Target, a bacterial CBS domain-containing protein: MKPSQVNIVKMMIPKVSIALLHVNDTVRQGLEVMRYHGYTAIPVVDDKEGYLGSVTEGDFLRHILTTGKSDLKSHEQYRIGEIFRKDFCKPLPIYAPLNELVSVSFEQNFIPIVDDRNSFCGIVTRRSLIEALYLDEF

Starting minibinder: GKKKKKKKKKEKKKILKKFEKELEKEANNVEKLLKNLYEEEKKNDDEDNETLKMIIKLLRKEEKVYEKQLELVRELQ

Co-folded model of the target and the binder:
């Protein structure tokens, strides 16, 4: 695909519309956020809202099976920072070309978008990229 | 003109086929995981596993997300 000059801001779901987790939030808090919003993955940020990575229901599942704790309250003693994968859910800069967005979206349901300081700006979803292809917005 | 449009359409078709292939893999992986978890839940009939039940619900939602993405990708081809 020719790298169309698609404006990421047009496709992006902005940070204010997204539930986030802080690296020091508890696993219980993460489970509640994921359950409430129905997200497949949740961006994880530090104190300066810098993007650190994302946590998935698969990460929670692995944690639950590893600890053997079946009740929600027991997960108050564990932090999100203990379970998320830093090398998963690659972010792209707000200037990323469309061909890079598409390439990453083959492997990720959403793409975190960051600025030059690695501050989390929002996400671009695989669905919105597929819809943009259909609407010839490229 | 027409040559550029035809090349662009061919490229979009390639991208959609790649999405379909990857989504089928993801959907199949979620389906297999759900089968395993249902078997685990079945073995623990007398145990209330709050967190496992929560994860099963989330994985079912994820499965539906992939199914809807597949429907869209297939429709667009």
């Amino acid at each position: 695909m020719k790298p169309s000059q698609v404006n990421i801001v047009k496709m992006m779901i902005p940070k204010v519309s997204i539930a986030l987790l802080h690296v020091n939030d508890t696993v219980r808090q993460g489970l509640e956020v994921m359950r409430y919003h129905g997200y497949t993955a949740i961006p994880v940020v530090d104190d300066k809202e810098g993007y650190l990575g994302s946590v998935t229901e698969g990460d929670f599942l692995r944690h639950i099976l590893t600890t053997g704790k079946s009740d929600l309250k027991s997960h108050e003693q564990y932090r999100i920072g203990e379970i998320f994968r830093k090398d998963f859910c690659k972010p792209l800069p707000i200037y990323a070309p469309l061909n890079e967005l598409v390439s990453v979206s083959f492997e990720q349901n959403f793409i975190p978008i960051v600025d030059d300081r690695n501050s989390f700006c929002g996400i671009v979803t695989r669905r919105s990229l597929i819809e943009a292809l259909y609407l010839d917005e490229f | 003109g027409k040559k550029k449009k035809k090349k662009k359409k061919k490229e979009k078709k390639k991208i959609l086929k790649k999405f379909e292939k990857e989504l089928e893999k993801e959907a199949n992986n979620v389906e297999k995981l759900l089968k395993n978890l249902y078997e685990e839940e079945k073995k623990n009939d007398d145990e209330d596993n709050e967190t496992l039940k929560m994860i099963i619900k989330l994985l079912r939602k994820e499965e539906k997300v992939y199914e809807k993405q597949l429907e869209l990708v297939r429709e667009l081809q």

All structures and binding effects described here were predicted by computation, and none was measured.

## Variant 1: K18R+M54T+K68Y

K18R+M54T+K68Y came out behind the starting design in the prediction, so the start remained the parent. On binder helix 2, M54 had lain against target L31, R35 and L72, whereas the shorter threonine reached only R35. Nearby binder E50 and T51 also lost hydrogen bonds to the target loop spanning K69 to L72. On helix 1, R18 kept the contact with target F106, while Y68 on helix 2 met target R127 and hydrogen-bonded to E131. The loss could not be assigned to any one swap.

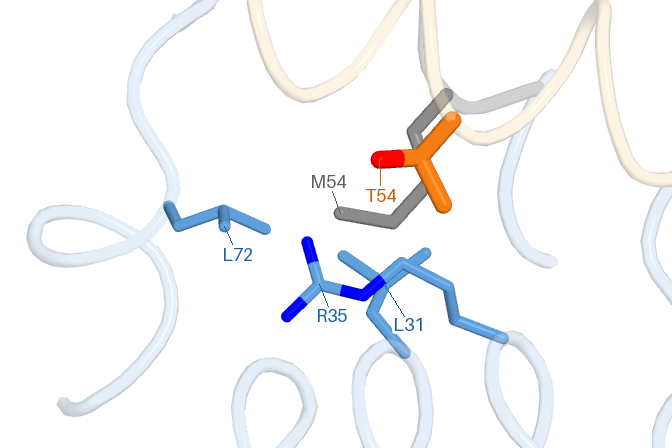
M54T beside target L31, R35 and L72, with the old side chain gray, the new one orange and target residues blue. These views use one predicted model apiece and draw its polar contacts as dashes; only those that persist from model to model count as bonds in the text.

## Variant 2: K61E+E62N+Q69N

A large predicted loss followed K61E+E62N+Q69N, and the parent was retained. All three swaps lay on helix 2. E61 gave up the lysine's marginal contact with target R35 and G38, and N62 stayed against target T40 while removing a negative charge beside target E57. Shortening Q69 to asparagine traded hydrogen bonds with target N109 and R126 for bonding to R127. A poorer fit there may have contributed.

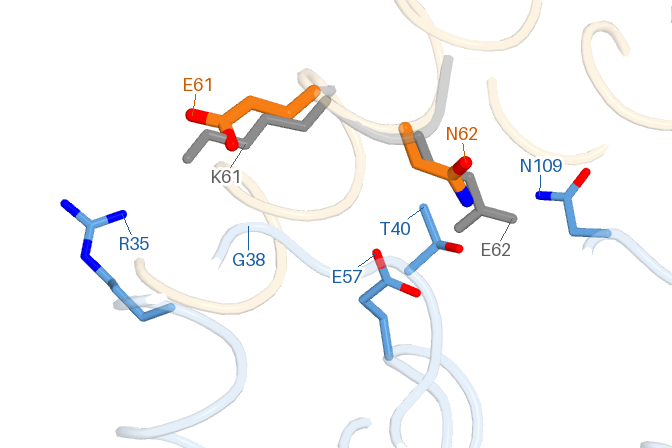
E62N and K61E with target R35, G38, T40, E57 and N109.

## Variant 3: F19W+E62A+L76M

F19W+E62A+L76M outperformed the parent in silico and replaced it. On helix 1, W19 retained the phenylalanine's contacts with target F106, R126 and I130, left V102, reached L129 and L133, and hydrogen-bonded to S105. Tryptophan plausibly suited this mostly nonpolar patch by offering both a broader ring and a hydrogen-bond donor. On helix 2, A62 removed the like charge near target E57, and flexible M76 touched target L133 as well as Y134. Any of the three could have contributed.

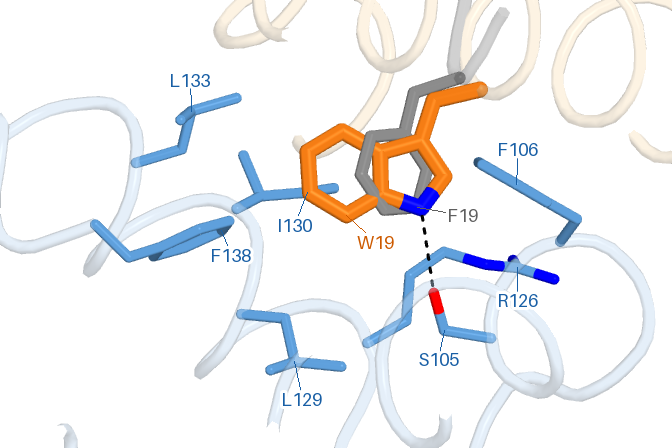
F19W among target S105, F106, R126, L129, I130, L133 and F138.

## Variant 4: K61S

K61S left the prediction essentially unchanged and was not carried forward. The helix 2 lysine had only grazed target G38, and serine made no lasting contact. Despite some shifts elsewhere, this single swap suggested that the lysine contributed little.

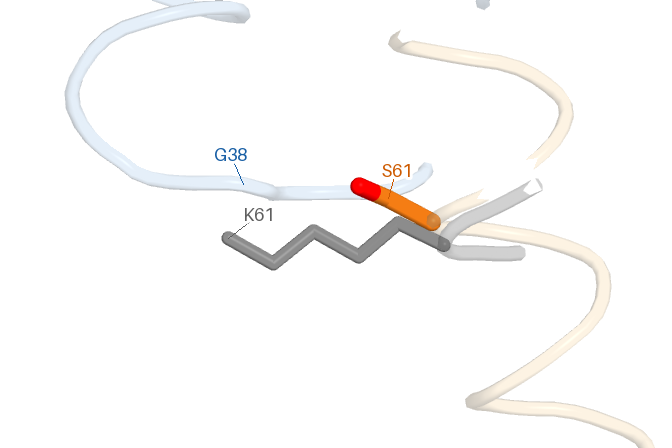
K61S next to target G38.

## Variant 5: K18M+W19I+A62S

With K18M+W19I+A62S, the design fell far behind in the prediction and was dropped. It could not be placed reliably on the target, so its contacts were unknown. In the parent, K18 had rested on target F106, A62 had skimmed T40 and E57, and W19 had spanned the patch from S105 to L133. Isoleucine lacks both the ring and the donor of tryptophan, making W19I the likeliest cause, though it was not tested alone.

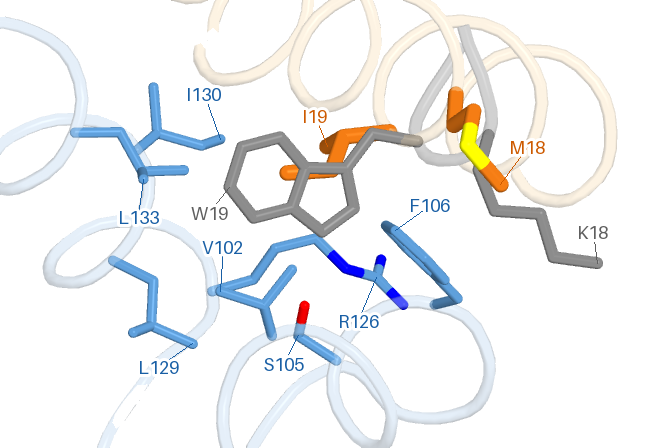
W19I and K18M with target V102, S105, F106, R126, L129, I130 and L133.

## Variant 6: V65D

V65D gave a predicted gain, and this variant became the parent. The helix 2 valine had scarcely reached target N109, whereas aspartate formed a salt bridge with target R127. Further along the helix, binder L72 moved from target R127 to Y134, binder E75 gained a hydrogen bond to Y134, and binder Q69 lost its bond to R126. The gain belonged to this swap alone, probably because an underused position now complemented a positive charge on the target.

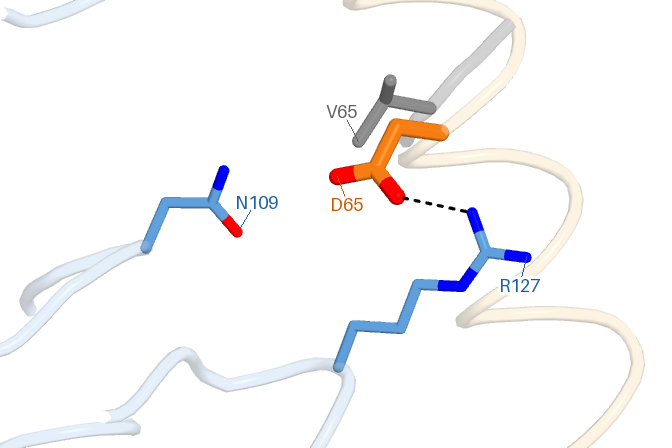
V65D near target N109 and R127.

## Variant 7: K18R+E22V+K68Y

K18R+E22V+K68Y came out ahead in the prediction, and all three swaps were kept. On helix 1, R18 stayed on target F106, and V22 set a nonpolar side chain against that ring, which glutamate had hardly touched. On helix 2, Y68 preserved the lysine's contact with target R127 and added packing and a hydrogen bond with E131. K18R and K68Y had also appeared in variant 1, so their value apparently depended on the accompanying swaps or the parent, or else V22 supplied the gain.

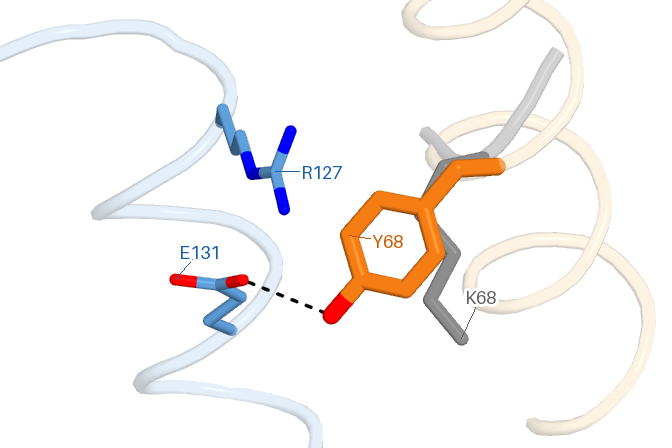
K68Y alongside target R127 and E131.

## Variant 8: W19F+V73Y+M76I

W19F+V73Y+M76I underperformed badly in silico, leaving the parent in place. No dependable bound arrangement emerged. The swaps altered neighbouring parts of the interface: W19 and V73 had both touched target I130, and M76 had covered L133 and Y134. Phenylalanine could not hydrogen-bond to target S105, but the starting design had docked with F19. Crowding by the bulky Y73 or a poor fit of the branched I76 may therefore have added to the damage.

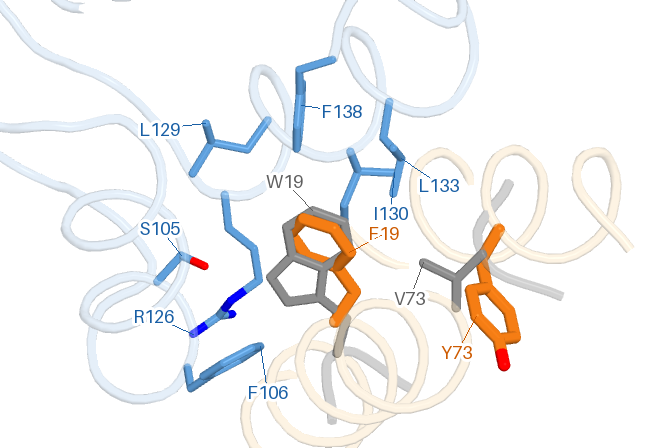
W19F and V73Y, laid onto the parent's pose, with target S105, F106, R126, L129, I130, L133 and F138.

## Variant 9: L37V+K53E+M54T

The prediction for L37V+K53E+M54T was about level with the parent, which stayed. V37 on helix 1 still reached target L61, and position 53 on helix 2 made no stable contact with either charge. T54 again kept target R35 while losing L31 and L72, and new contacts appeared between binder E40 and target L65 and between binder D48 and target D71. Methionine at 54 thus seemed dispensable in this setting.

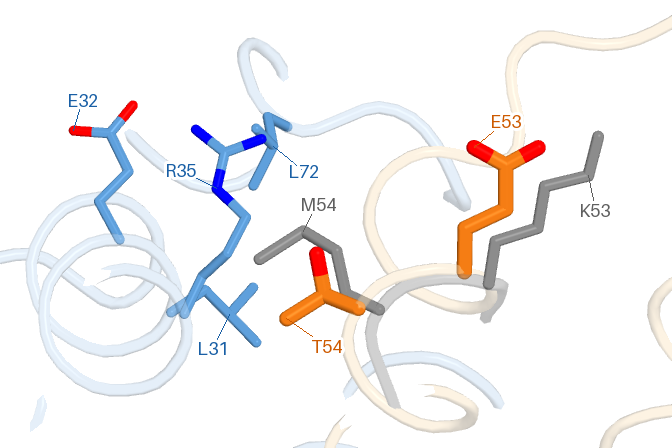
M54T and K53E with target L31, E32, R35 and L72.

## Variant 10: T51M+M54I+L59E

T51M+M54I+L59E produced no clear predicted gain or loss and was not adopted. Near the start of helix 2, M51 extended to target L31, D71 and H75 but lacked the threonine hydroxyl that had bonded to the S70 backbone. I54 preserved the methionine's contacts. E59 put a negative charge against target E57, where leucine had been neutral. Extra packing and less favorable polar interactions may have cancelled out.

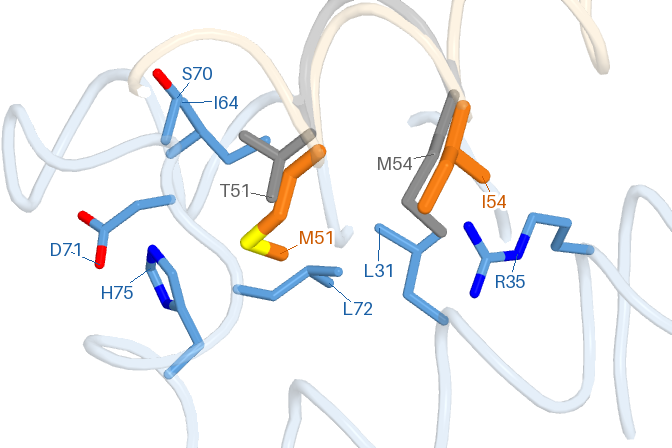
T51M and M54I among target L31, R35, I64, S70, D71, L72 and H75.

## Variant 11: K12F+R18W+E50L

K12F+R18W+E50L brought a large predicted loss and was discarded. On helix 1, F12 kept target L133 and added E137, W18 remained on F106, and binder L16 lost touch with L133. At the start of helix 2, L50 held the main-chain bond to target S70 but lost the glutamate's packing and hydrogen bond with target L72. These modest changes did not explain the size of the drop.

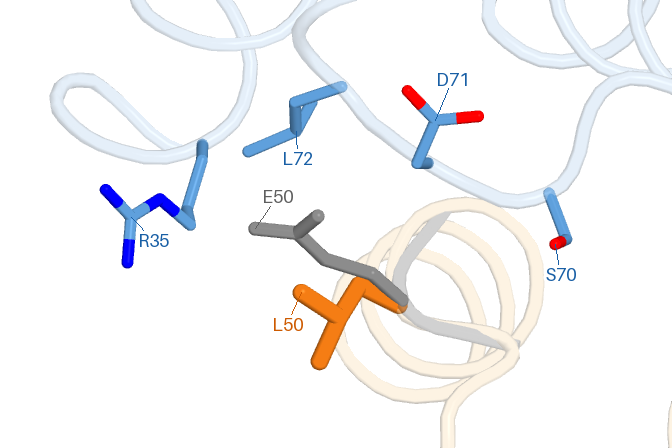
E50L beside target R35, S70, D71 and L72.

## Variant 12: R18K+E50R+T51N

In silico, R18K+E50R+T51N roughly matched the parent and did not replace it. K18 sat on target F106 as arginine had. R50 and N51 gave up the hydrogen bonds to the target loop around S70, although N51 kept I64 and bonded to R35. Either that bond compensated or the grip on the loop mattered little, which cautioned against blaming variant 11 on the lost E50 contacts alone.

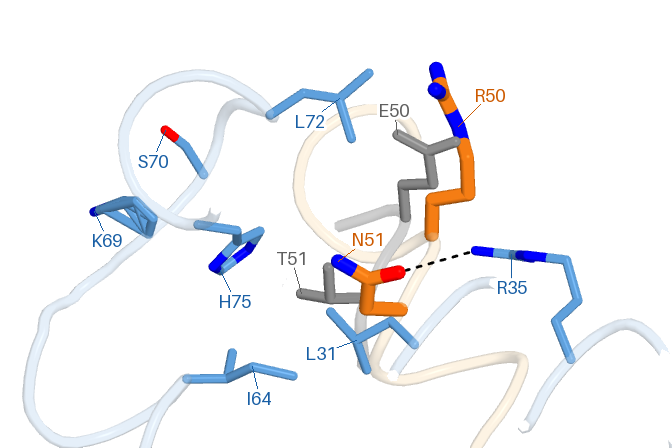
T51N and E50R with target L31, R35, I64, K69, S70, L72 and H75.

## Variant 13: R18E+L37A+L58M

R18E+L37A+L58M made little difference to the prediction, so the parent stood. E18 still lay against target F106 despite the charge reversal, and the small A37 still touched L61. On helix 2, M58 kept target M34 and exchanged the leucine's G38 contact for R35 and E57. Neither a positive charge at 18 nor bulk at 37 appeared essential.

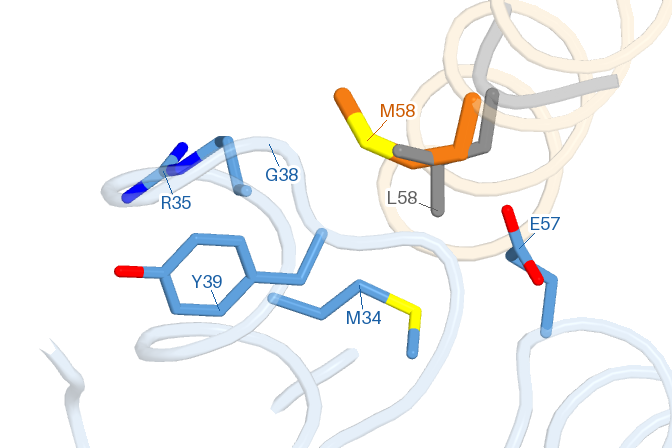
L58M near target M34, R35, G38, Y39 and E57.

## Variant 14: L23F+E50D+L58V

L23F+E50D+L58V underperformed the parent in silico and was set aside. F23 on helix 1 added target I130 to the leucine's R126 contact, while binder W19 lost R126. The shorter D50 no longer reached target L72, and V58 kept M34 but traded G38 for T40. The salt bridge from binder D65 to target R127 also disappeared. The cost may have been indirect, arising from disturbance of W19 and D65.

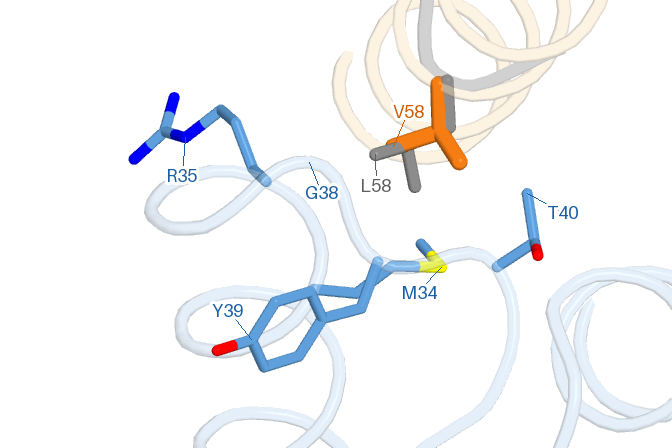
L58V with target M34, R35, G38, Y39 and T40.

## Variant 15: K8L+Q69G+L72V

The prediction put K8L+Q69G+L72V behind the parent, which was kept. On helix 1, L8 lost only a glancing contact with target F138. On helix 2, G69 removed the glutamine's packing against target R127 and I130, and V72 lost Y134 and only brushed I130. Binder Y68 and E75 also lost their hydrogen bonds to target E131 and Y134, respectively. Smaller side chains probably left this face underpacked, and glycine may have loosened the helix.

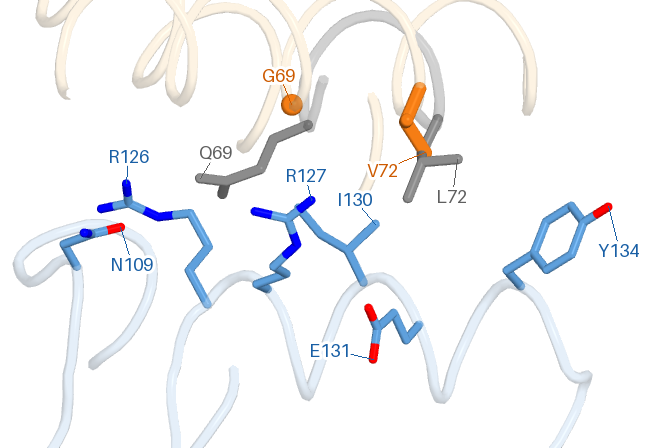
L72V and Q69G with target N109, R126, R127, I130, E131 and Y134.

## Variant 16: D48F+N49Q+Q69Y

D48F+N49Q+Q69Y came out far behind in the prediction and was not retained. In the binder's loop, F48 kept the backbone bond to target S70 and added packing with I64, L65 and S70, while Q49 largely withdrew from S70. Binder E50 lost its hydrogen bonds to the target loop, and M54 lost target L72. Y69 kept target R127 and I130 and bonded to E131. The contacts offered no clear explanation for so large a loss, although every variant replacing Q69 had fared worse.

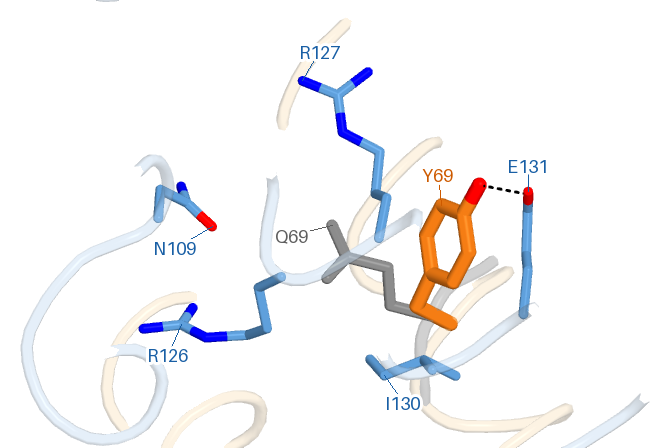
Q69Y among target N109, R126, R127, I130 and E131.

## Final design

The best design was variant 7, which carried K18R+F19W+E22V+E62A+V65D+K68Y+L76M relative to the start. It came out far ahead of the start in the prediction, with a confidently modelled interface.

Final sequence: GKKKKKKKKKEKKKILKRWEKVLEKEANNVEKLLKNLYEEEKKNDDEDNETLKMIIKLLRKAEKDYEYQLELVREMQ

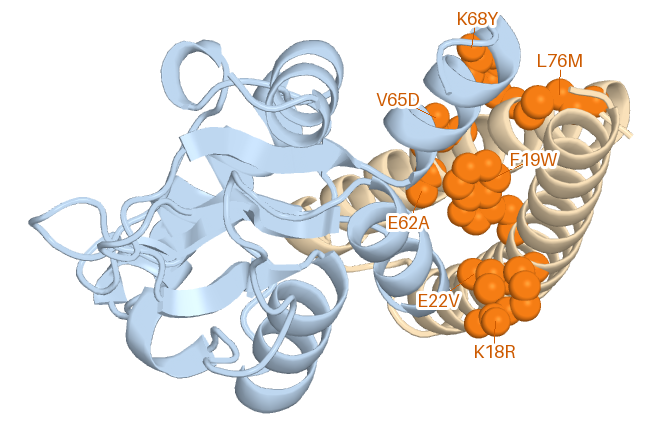
The whole final complex, with the target pale blue, the binder pale orange and side chains that differ from the start as orange spheres.

## What the predictions favored

The predictions favored broad coverage of the target's nonpolar surface around F106, L129, I130, L133 and Y134. Tryptophan at binder position 19 sat at its centre and bonded to target S105, with nonpolar I15, V22, L72, V73 and M76 around it. Beside that patch, they favored aspartate at 65 opposite target R127, the only gain isolated by a single swap. The best design also had tyrosine at 68 bonding to target E131, glutamine at 69, and a small neutral residue at 62 near target E57.

Binder positions 37, 51, 53, 54 and 61 accepted other side chains in at least some combinations, and 18 accepted either charge. Extra nonpolar packing near the target's S70 loop brought no predicted gain in the variants that had it.

The evidence on what to avoid came from combined swaps and was therefore less specific. The predictions disfavored variants that shrank binder W19 or L72, replaced Q69, or put aromatic bulk at 12, 18, 23, 48 or 73.